The target is a transcriptional repressor from Criibacterium bergeronii.

Target sequence: MDKSEVIGLIKKDKKRLTKAKLLIIDYFEDNTDFVDVNTVCEFIGSFADVTTIYRNLEYLEQIGYLELYMRDDKRWYRKKEDYEAHEHYITCKICGKKELLHFCPFTNLENKDIKDFDVKEHIFELIGICNSCRNNKNEK

Starting nanobody binder, numbered sequentially along the chain: EVQLVESGGGQVETGGSLRLSCQASGSTSSIEDMAWFRQRPGKEREFVATINWGSGSATYGSSVKGRFTISRDNAKSTVYLQMNSLKPEDTAVYYCYAFLDGAQSWGQGTQVTVSS

Folding the sequences together gives this model.
């Protein structure tokens, strides 16, 4: 979800585009790693109080812009990645060589059997042995 | 819509002073807050100071409190940042920011370099 999409969703929810919301969105447009709430508070400084920052992070996670990871009694957030990757790989289990698959099995499946879910992500990888490793007699 | 143009950046020695200016143009009557942020080399952008456009009430980041002063001139649609007692760690690109109802605007930034 990009910046214009999240702004559109906030407006559709009839929520104000407050300075706290806009600053948090800009922060996560520039930073793709998981960060704890204290790091977001340091960025925003006295522009918003801690309670406001918590509420906005929870809201942005609820609408699908951020994802939450709970670890060691801390809330960690990052921009939700678009896992609609159209590319899948085969990996050599011996040397780790990766090659691109030229197909996605999800596009070959009919989603009609998944009626109660909005599919957000699929995971498909192949594991094999590349020709170089297959010809290496030390790996029998 | 509001466009922001920063000026007043440059090179200065430790202990020196600079005054940054940011002039707003466009729909300036809808401005609610103006602020300064900065981005130090290899760091993320961080809050420096903000001023409420109507009341003139200001707040500061802890690293600049007592050294920097934000002020405004509503007639010129301009916000200022007076930076005193500058340190090498104040070296950064300084960005002007404006918040309007439902929108925000950023300047392109002005470089401040504090030499030891």
């Amino acid at each position: 979800m990009d910046k214009s999409e999240v702004i559109g969703l906030i407006k559709k929810d009839k929520k104000r585009l407050t300075k706290a919301k806009l600053l948090i969105i800009d922060y996560f447009e520039d930073n793709t790693d998981f960060v704890d709430v204290n790091t977001v508070c340091e960025f925003i400084g006295s522009f918003a109080d801690v309670t406001t920052i918590y509420r906005n992070l929870e809201y942005l996670e609820q609408i699908g812009y951020l994802e939450l990871y709970m670890r060691d009694d801390k809330r960690w957030y990052r921009k939700k990645e678009d896992y609609e990757a159209h590319e899948h790989y085969i990996t050599c289990k011996i040397c780790g060589k990766k090659e691109l698959l030229h197909f996605c099995p999800f596009t070959n499946l009919e989603n009609k059997d998944i009626k109660d879910f909005d599919v957000k992500e699929h995971i498909f990888e192949l594991i094999g042995i590349c020709n170089s490793c297959r010809n290496n007699k030390n790996e029998k | 819509e509001v466009q922001l143009v920063e000026s007043g950046g440059g090179q200065v020695e430790t202990g020196g002073s600079l005054r940054l200016s940011c002039q707003a143009s466009g729909s300036t009557s809808s401005i609610e807050d103006m602020a300064w942020f900065r981005q130090r080399p290899g760091k993320e952008r961080e809050f420096v100071a903000t001023i409420n456009w109507g009341s003139g009430s200001a707040t500061y980041g802890s690293s600049v409190k007592g050294r920097f002063t934000i002020s405004r001139d509503n007639a010129k649609s301009t916000v200022y940042l007076q930076m005193n007692s500058l340190k090498p760690e104040d070296t950064a690109v300084y960005y002007c920011y404006a918040f309007l109802d439902g929108a925000q605007s950023w300047g392109q930034g002005t470089q401040v370099t504090v030499s030891s």

All structures and binding changes here are computed, with a model judging predicted interfaces, and none is measured.

## Positions 59, 97 and 99

Does the Thr59Met + Tyr97Ile + Phe99Leu candidate hold onto the target as well as its parent, the best design so far? No, it is predicted to hold less well, so the starting design stays.

In the parent, Thr59 in CDR2 hydrogen-bonds to target Ser46. In CDR3, Tyr97 packs against target Leu23 and Phe47, and Phe99 against target Thr18, Lys19 and Leu22. The candidate loses a hydroxyl at 59 and both rings, and the model cannot place it reliably. Any of the three mutations could be responsible.

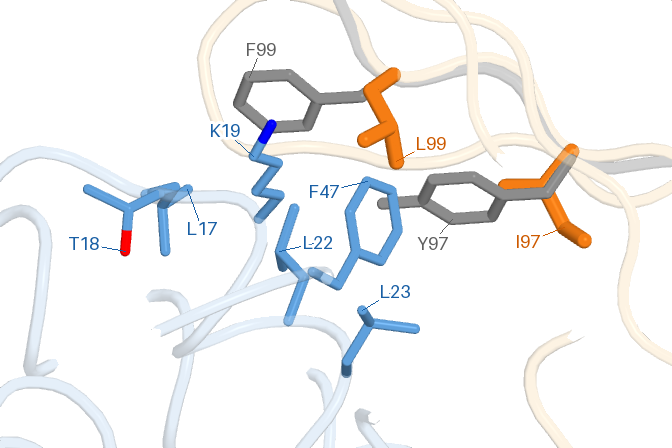
Phe99Leu and Tyr97Ile laid onto the parent's pose near target Lys19, Leu22, Leu23 and Phe47, with old side chains gray, new ones orange and target residues blue. Here and below, any dashes link polar atoms that lie close in one sampled model; the description keeps to bonds found in a majority of the models.

## Positions 50, 97 and 102

Would Thr50Pro + Tyr97His + Gly102Phe hurt the binder's grip? Yes, predicted binding weakens, and the parent stays.

Thr50 in CDR2 rests against target Phe47, while Gly102 in CDR3 only grazes target Leu17. Proline constrains the backbone, histidine is a smaller, more polar ring, and phenylalanine adds bulk. No dependable pose emerges to separate their effects.

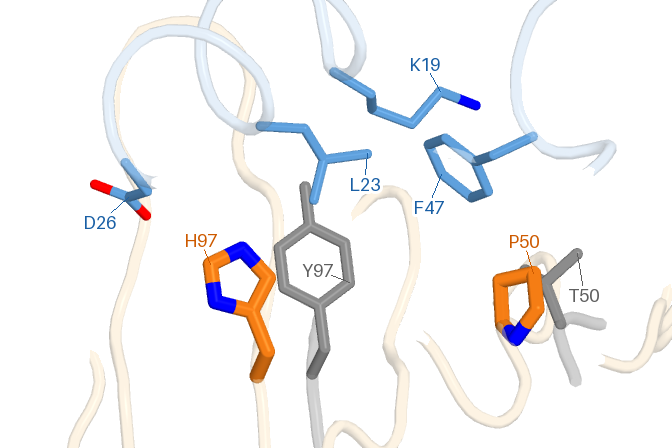
Thr50Pro and Tyr97His with target Lys19, Leu23 and Phe47.

## Position 99

What happens to binding with Phe99Glu alone? It is predicted to get weaker, so Phe99 stays.

Glutamate might seem a natural partner for target Lys19, but the candidate's placement becomes uncertain. The ring's packing against target Thr18, Lys19 and Leu22 probably matters more than an opposite charge.

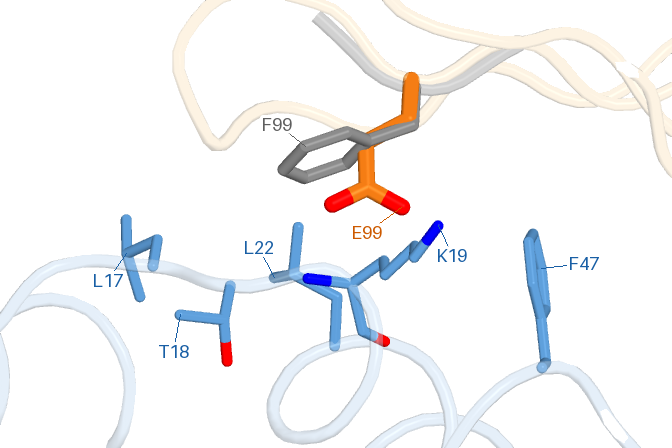
Phe99Glu laid onto the parent's pose near target Thr18, Lys19 and Leu22.

## Position 102

Which way does affinity move with Gly102Tyr? Downward, in the prediction, so it is dropped.

The glancing contact with target Leu17 gives way to no trustworthy pose at all. A bulky ring may be hard to fit at this point in the loop.

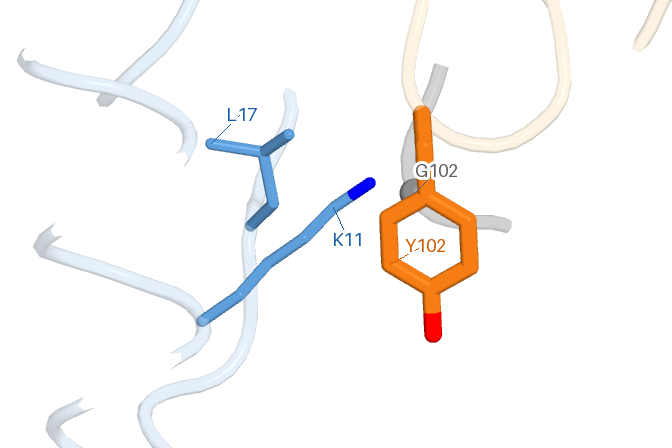
Gly102Tyr with target Lys11 and Leu17.

## Positions 33, 97 and 103

Is Asp33Met + Tyr97Phe + Ala103Phe a stronger binder than the parent? No, it is modelled as weaker and set aside.

Asp33 in CDR1 forms a salt bridge with target Lys19, which methionine cannot make. The candidate also removes Tyr97's hydroxyl and enlarges Ala103, a CDR3 residue that just brushes target Leu22. The lost charge is a plausible culprit, but the binding arrangement is unresolved and no mutation is isolated.

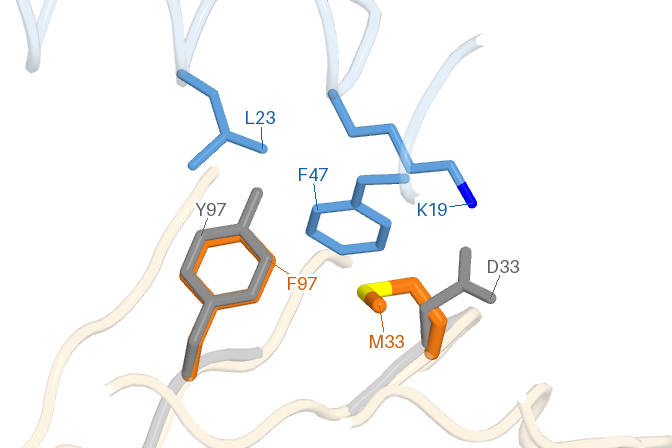
Tyr97Phe and Asp33Met laid onto the parent's pose near target Lys19, Leu23 and Phe47.

## Positions 32, 50 and 97

Does Glu32Asp + Thr50Pro + Tyr97Trp disrupt association with the target? Yes, according to the model, and the parent remains.

Glu32 in CDR1 has no consistent target contact, but Thr50 and Tyr97 both touch target Phe47. Proline and the larger tryptophan may disturb that shared packing, though the pose is too uncertain to tell.

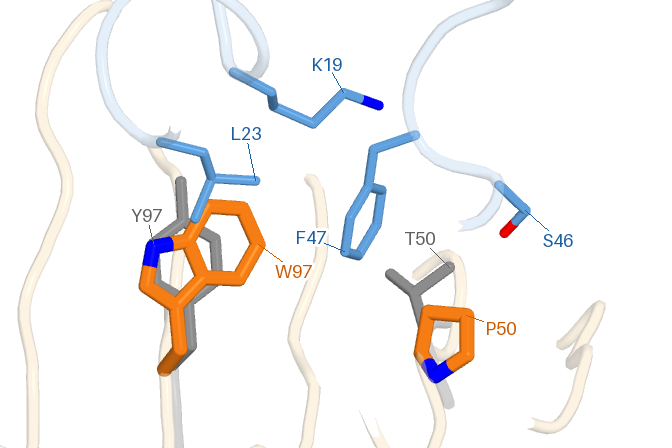
Tyr97Trp and Thr50Pro with target Leu23, Ser46 and Phe47.

## Valine at 104

Does the Gln104Val candidate hold on as well as the parent? No, its predicted hold is weaker, so it is discarded.

Gln104 in CDR3 lies against target Leu22 and hydrogen-bonds to target Asp26. Valine's side chain cannot donate that bond, which may be why the model finds no convincing fit.

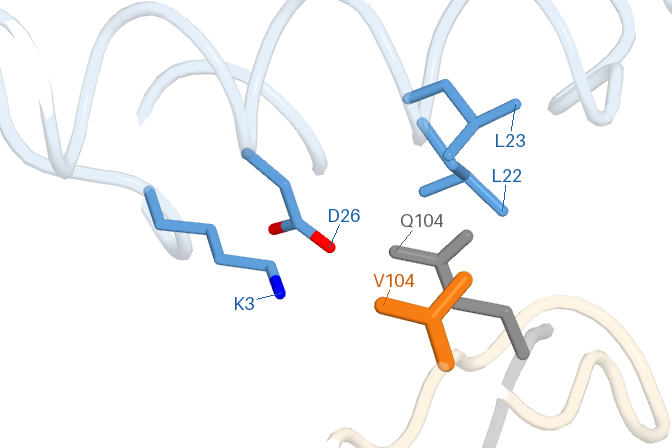
Gln104Val with target Leu22, Leu23 and Asp26.

## Position 97

Would Tyr97Gly hurt the grip? Yes, it is expected to weaken binding, and Tyr97 stays.

Glycine removes the whole side chain that meets target Leu23 and Phe47. The candidate has no reliable pose, suggesting that this hydrophobic patch needs filling.

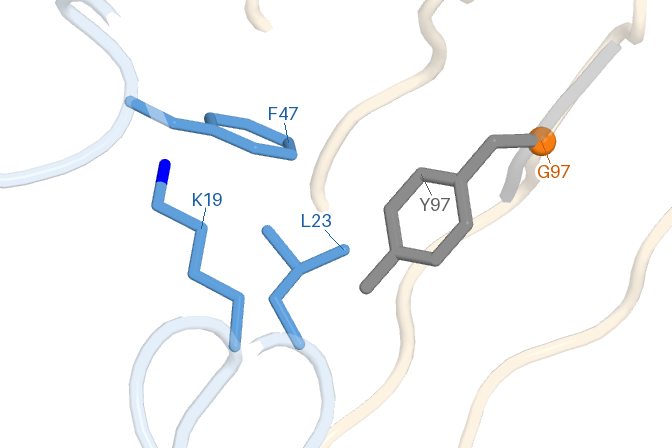
Tyr97Gly laid onto the parent's pose near target Leu23 and Phe47.

## Aspartate at 104

What happens if we go with Gln104Asp? Computed binding gets weaker, and the parent is kept.

The amide that bonded to target Asp26 becomes a negatively charged carboxylate. Repulsion between the two acids could explain why the docking becomes doubtful.

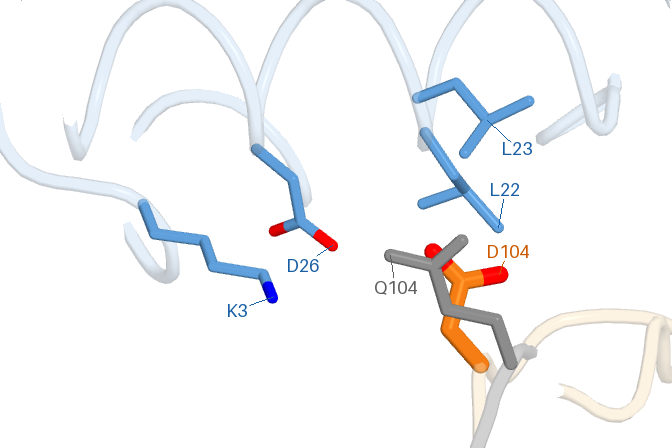
Gln104Asp laid onto the parent's pose near target Leu22 and Asp26.

## Position 59

Where does affinity go with Thr59Phe? The prediction moves downward, so Thr59 stays.

Phenylalanine cannot reproduce threonine's hydrogen bond to target Ser46, and the model loses confidence in the placement. Like the earlier methionine, it may be too large and nonpolar here.

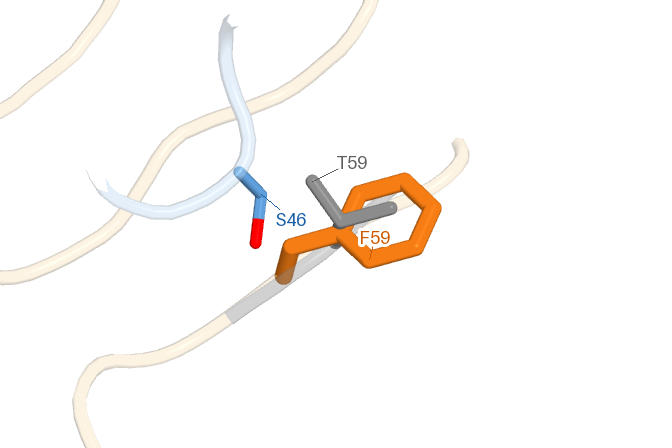
Thr59Phe with target Ser46.

## Tyrosine at 104

Is Gln104Tyr stronger than the parent? No, it is predicted to be weaker and is left behind.

Tyrosine can donate a hydrogen bond, but from the end of a long, rigid ring. With no settled pose, we can only infer that it fits poorly beside target Leu22 and Asp26.

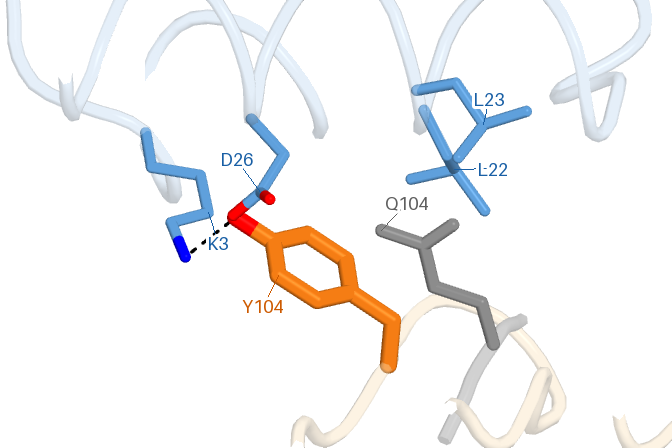
Gln104Tyr with target Leu22, Leu23 and Asp26.

## Position 50

Does Thr50Leu disrupt association? Yes, the modelled association suffers, and Thr50 stays.

A more hydrophobic side chain might seem to suit target Phe47, yet threonine's contact is replaced by no credible arrangement. Leucine's greater size or its lack of a hydroxyl may be the problem.

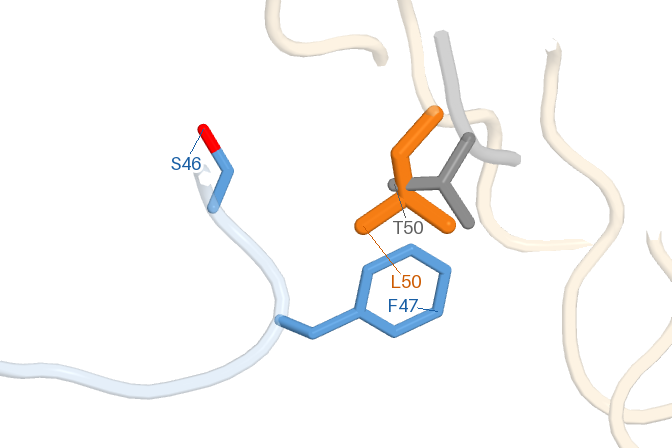
Thr50Leu with target Ser46 and Phe47.

## Asparagine at 104

Does the Gln104Asn candidate hold on as well as the parent? Yes, it is predicted to hold even better, and it becomes the new parent.

Asparagine keeps both the packing against target Leu22 and the hydrogen bond to target Asp26, so the contacts alone do not explain the gain. The shorter side chain may present the same neutral amide with less flexibility to give up.

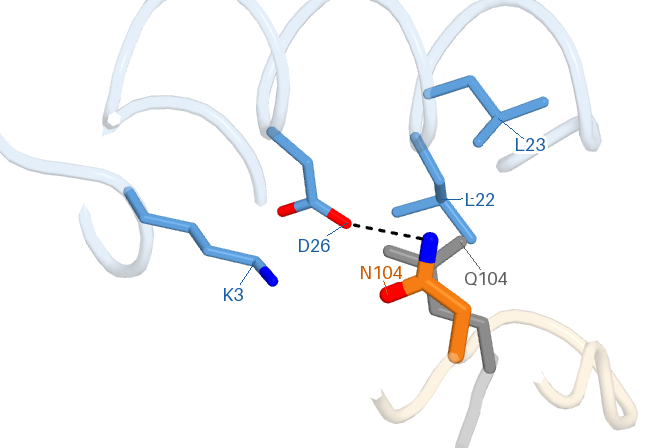
Gln104Asn with target Leu22, Leu23 and Asp26.

## Tyrosine at 99

Would Phe99Tyr hurt the grip? No, predicted binding improves, and the mutation joins Asn104 in the parent.

The ring still lies against target Thr18, Lys19 and Leu22, and tyrosine adds a hydrogen bond to the backbone of target Leu17. That likely anchors the loop without sacrificing packing. Elsewhere, the binder's own Phe47 gains contact with target Ser46.

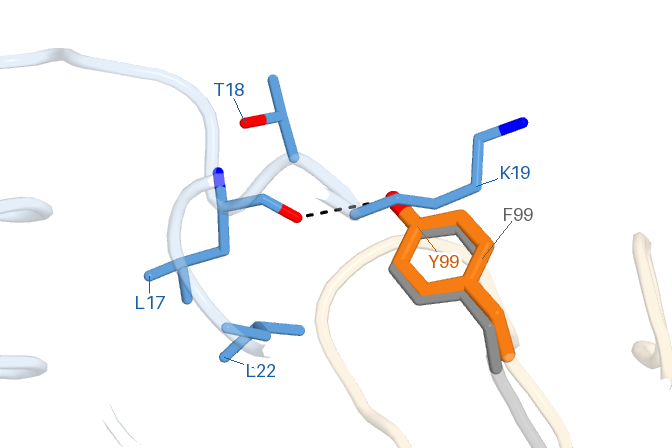
Phe99Tyr with target Leu17, Thr18, Lys19 and Leu22.

## Positions 100, 101 and 102

What happens with Leu100Tyr + Asp101Asn + Gly102Glu? Predicted binding improves, and all three CDR3 mutations carry forward.

Position 100 has no consistent target contact before or after, and Asn101 gives up Asp101's salt bridge to target Arg16. Where glycine merely skimmed target Leu17 and Leu22, Glu102 packs against target Arg16 and Leu17 and hydrogen-bonds to the Leu17 backbone. These contacts may outweigh the lost bridge, but no candidate tests Glu102 alone.

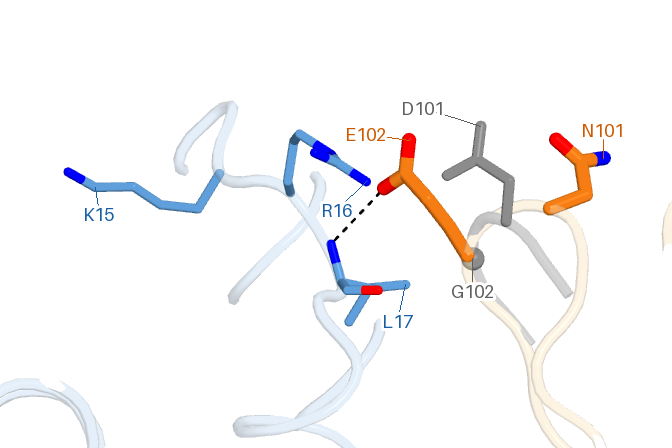
Gly102Glu and Asp101Asn with target Lys15, Arg16 and Leu17.

## Positions 97, 99 and 102

Which way does affinity move with Tyr97Phe + Tyr99Phe + Glu102Asp? Sharply downward, in the prediction, so the parent stands.

Phe97 and Phe99 keep the packing partners of their tyrosines, and Thr59 gains packing against target Ser46. However, both hydrogen bonds to the target's Leu17 backbone disappear, and the shorter Asp102 loses target Arg16 and only brushes Leu17 and Leu22. Losing these anchors plausibly explains the drop, though each mutation's share is unknown.

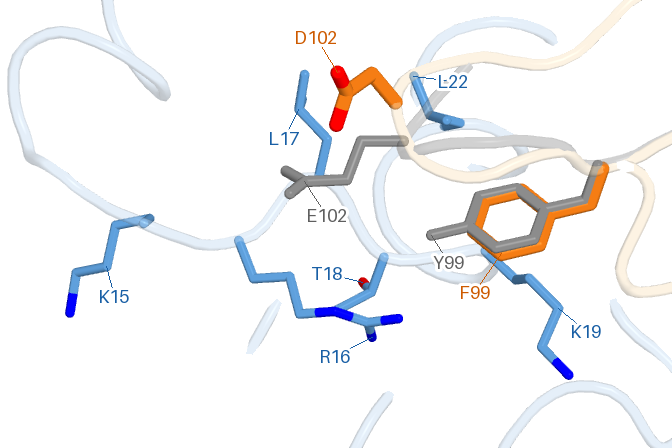
Tyr99Phe and Glu102Asp with target Arg16, Leu17, Lys19 and Leu22.

## What the target wants

The best design carries Phe99Tyr + Leu100Tyr + Asp101Asn + Gly102Glu + Gln104Asn. It is predicted to bind far better than the start, with a confidently modelled interface.

Final sequence: EVQLVESGGGQVETGGSLRLSCQASGSTSSIEDMAWFRQRPGKEREFVATINWGSGSATYGSSVKGRFTISRDNAKSTVYLQMNSLKPEDTAVYYCYAYYNEANSWGQGTQVTVSS

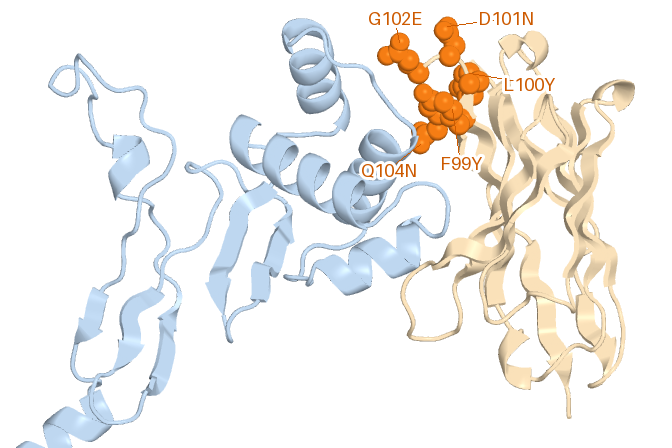
The final complex, with the target pale blue, the binder pale orange and side chains that differ from the start as orange spheres.

The predictions favor aromatic cover for the target's Leu23, Phe43 and Phe47, supplied by Tyr97 and the binder's framework residues Phe37, Phe47 and Trp106. Around it, binder Asp33 and Arg45 form salt bridges with target Lys19 and Asp30, while binder Glu44, Thr59 and Trp106 hydrogen-bond to target Tyr27, Ser46 and Asp26, respectively. The framework contacts were never tested by mutation.

In CDR3, the predictions favor side chains that both pack and hydrogen-bond: tyrosine at 99 and, less certainly, glutamate at 102 for target Leu17, and a short neutral amide at 104 for target Leu22 and Asp26. They favor keeping the threonines at 50 and 59 over larger hydrophobic residues. They argue against emptying position 97, putting an acid at 99, adding a ring at 102, or placing valine, aspartate or tyrosine at 104.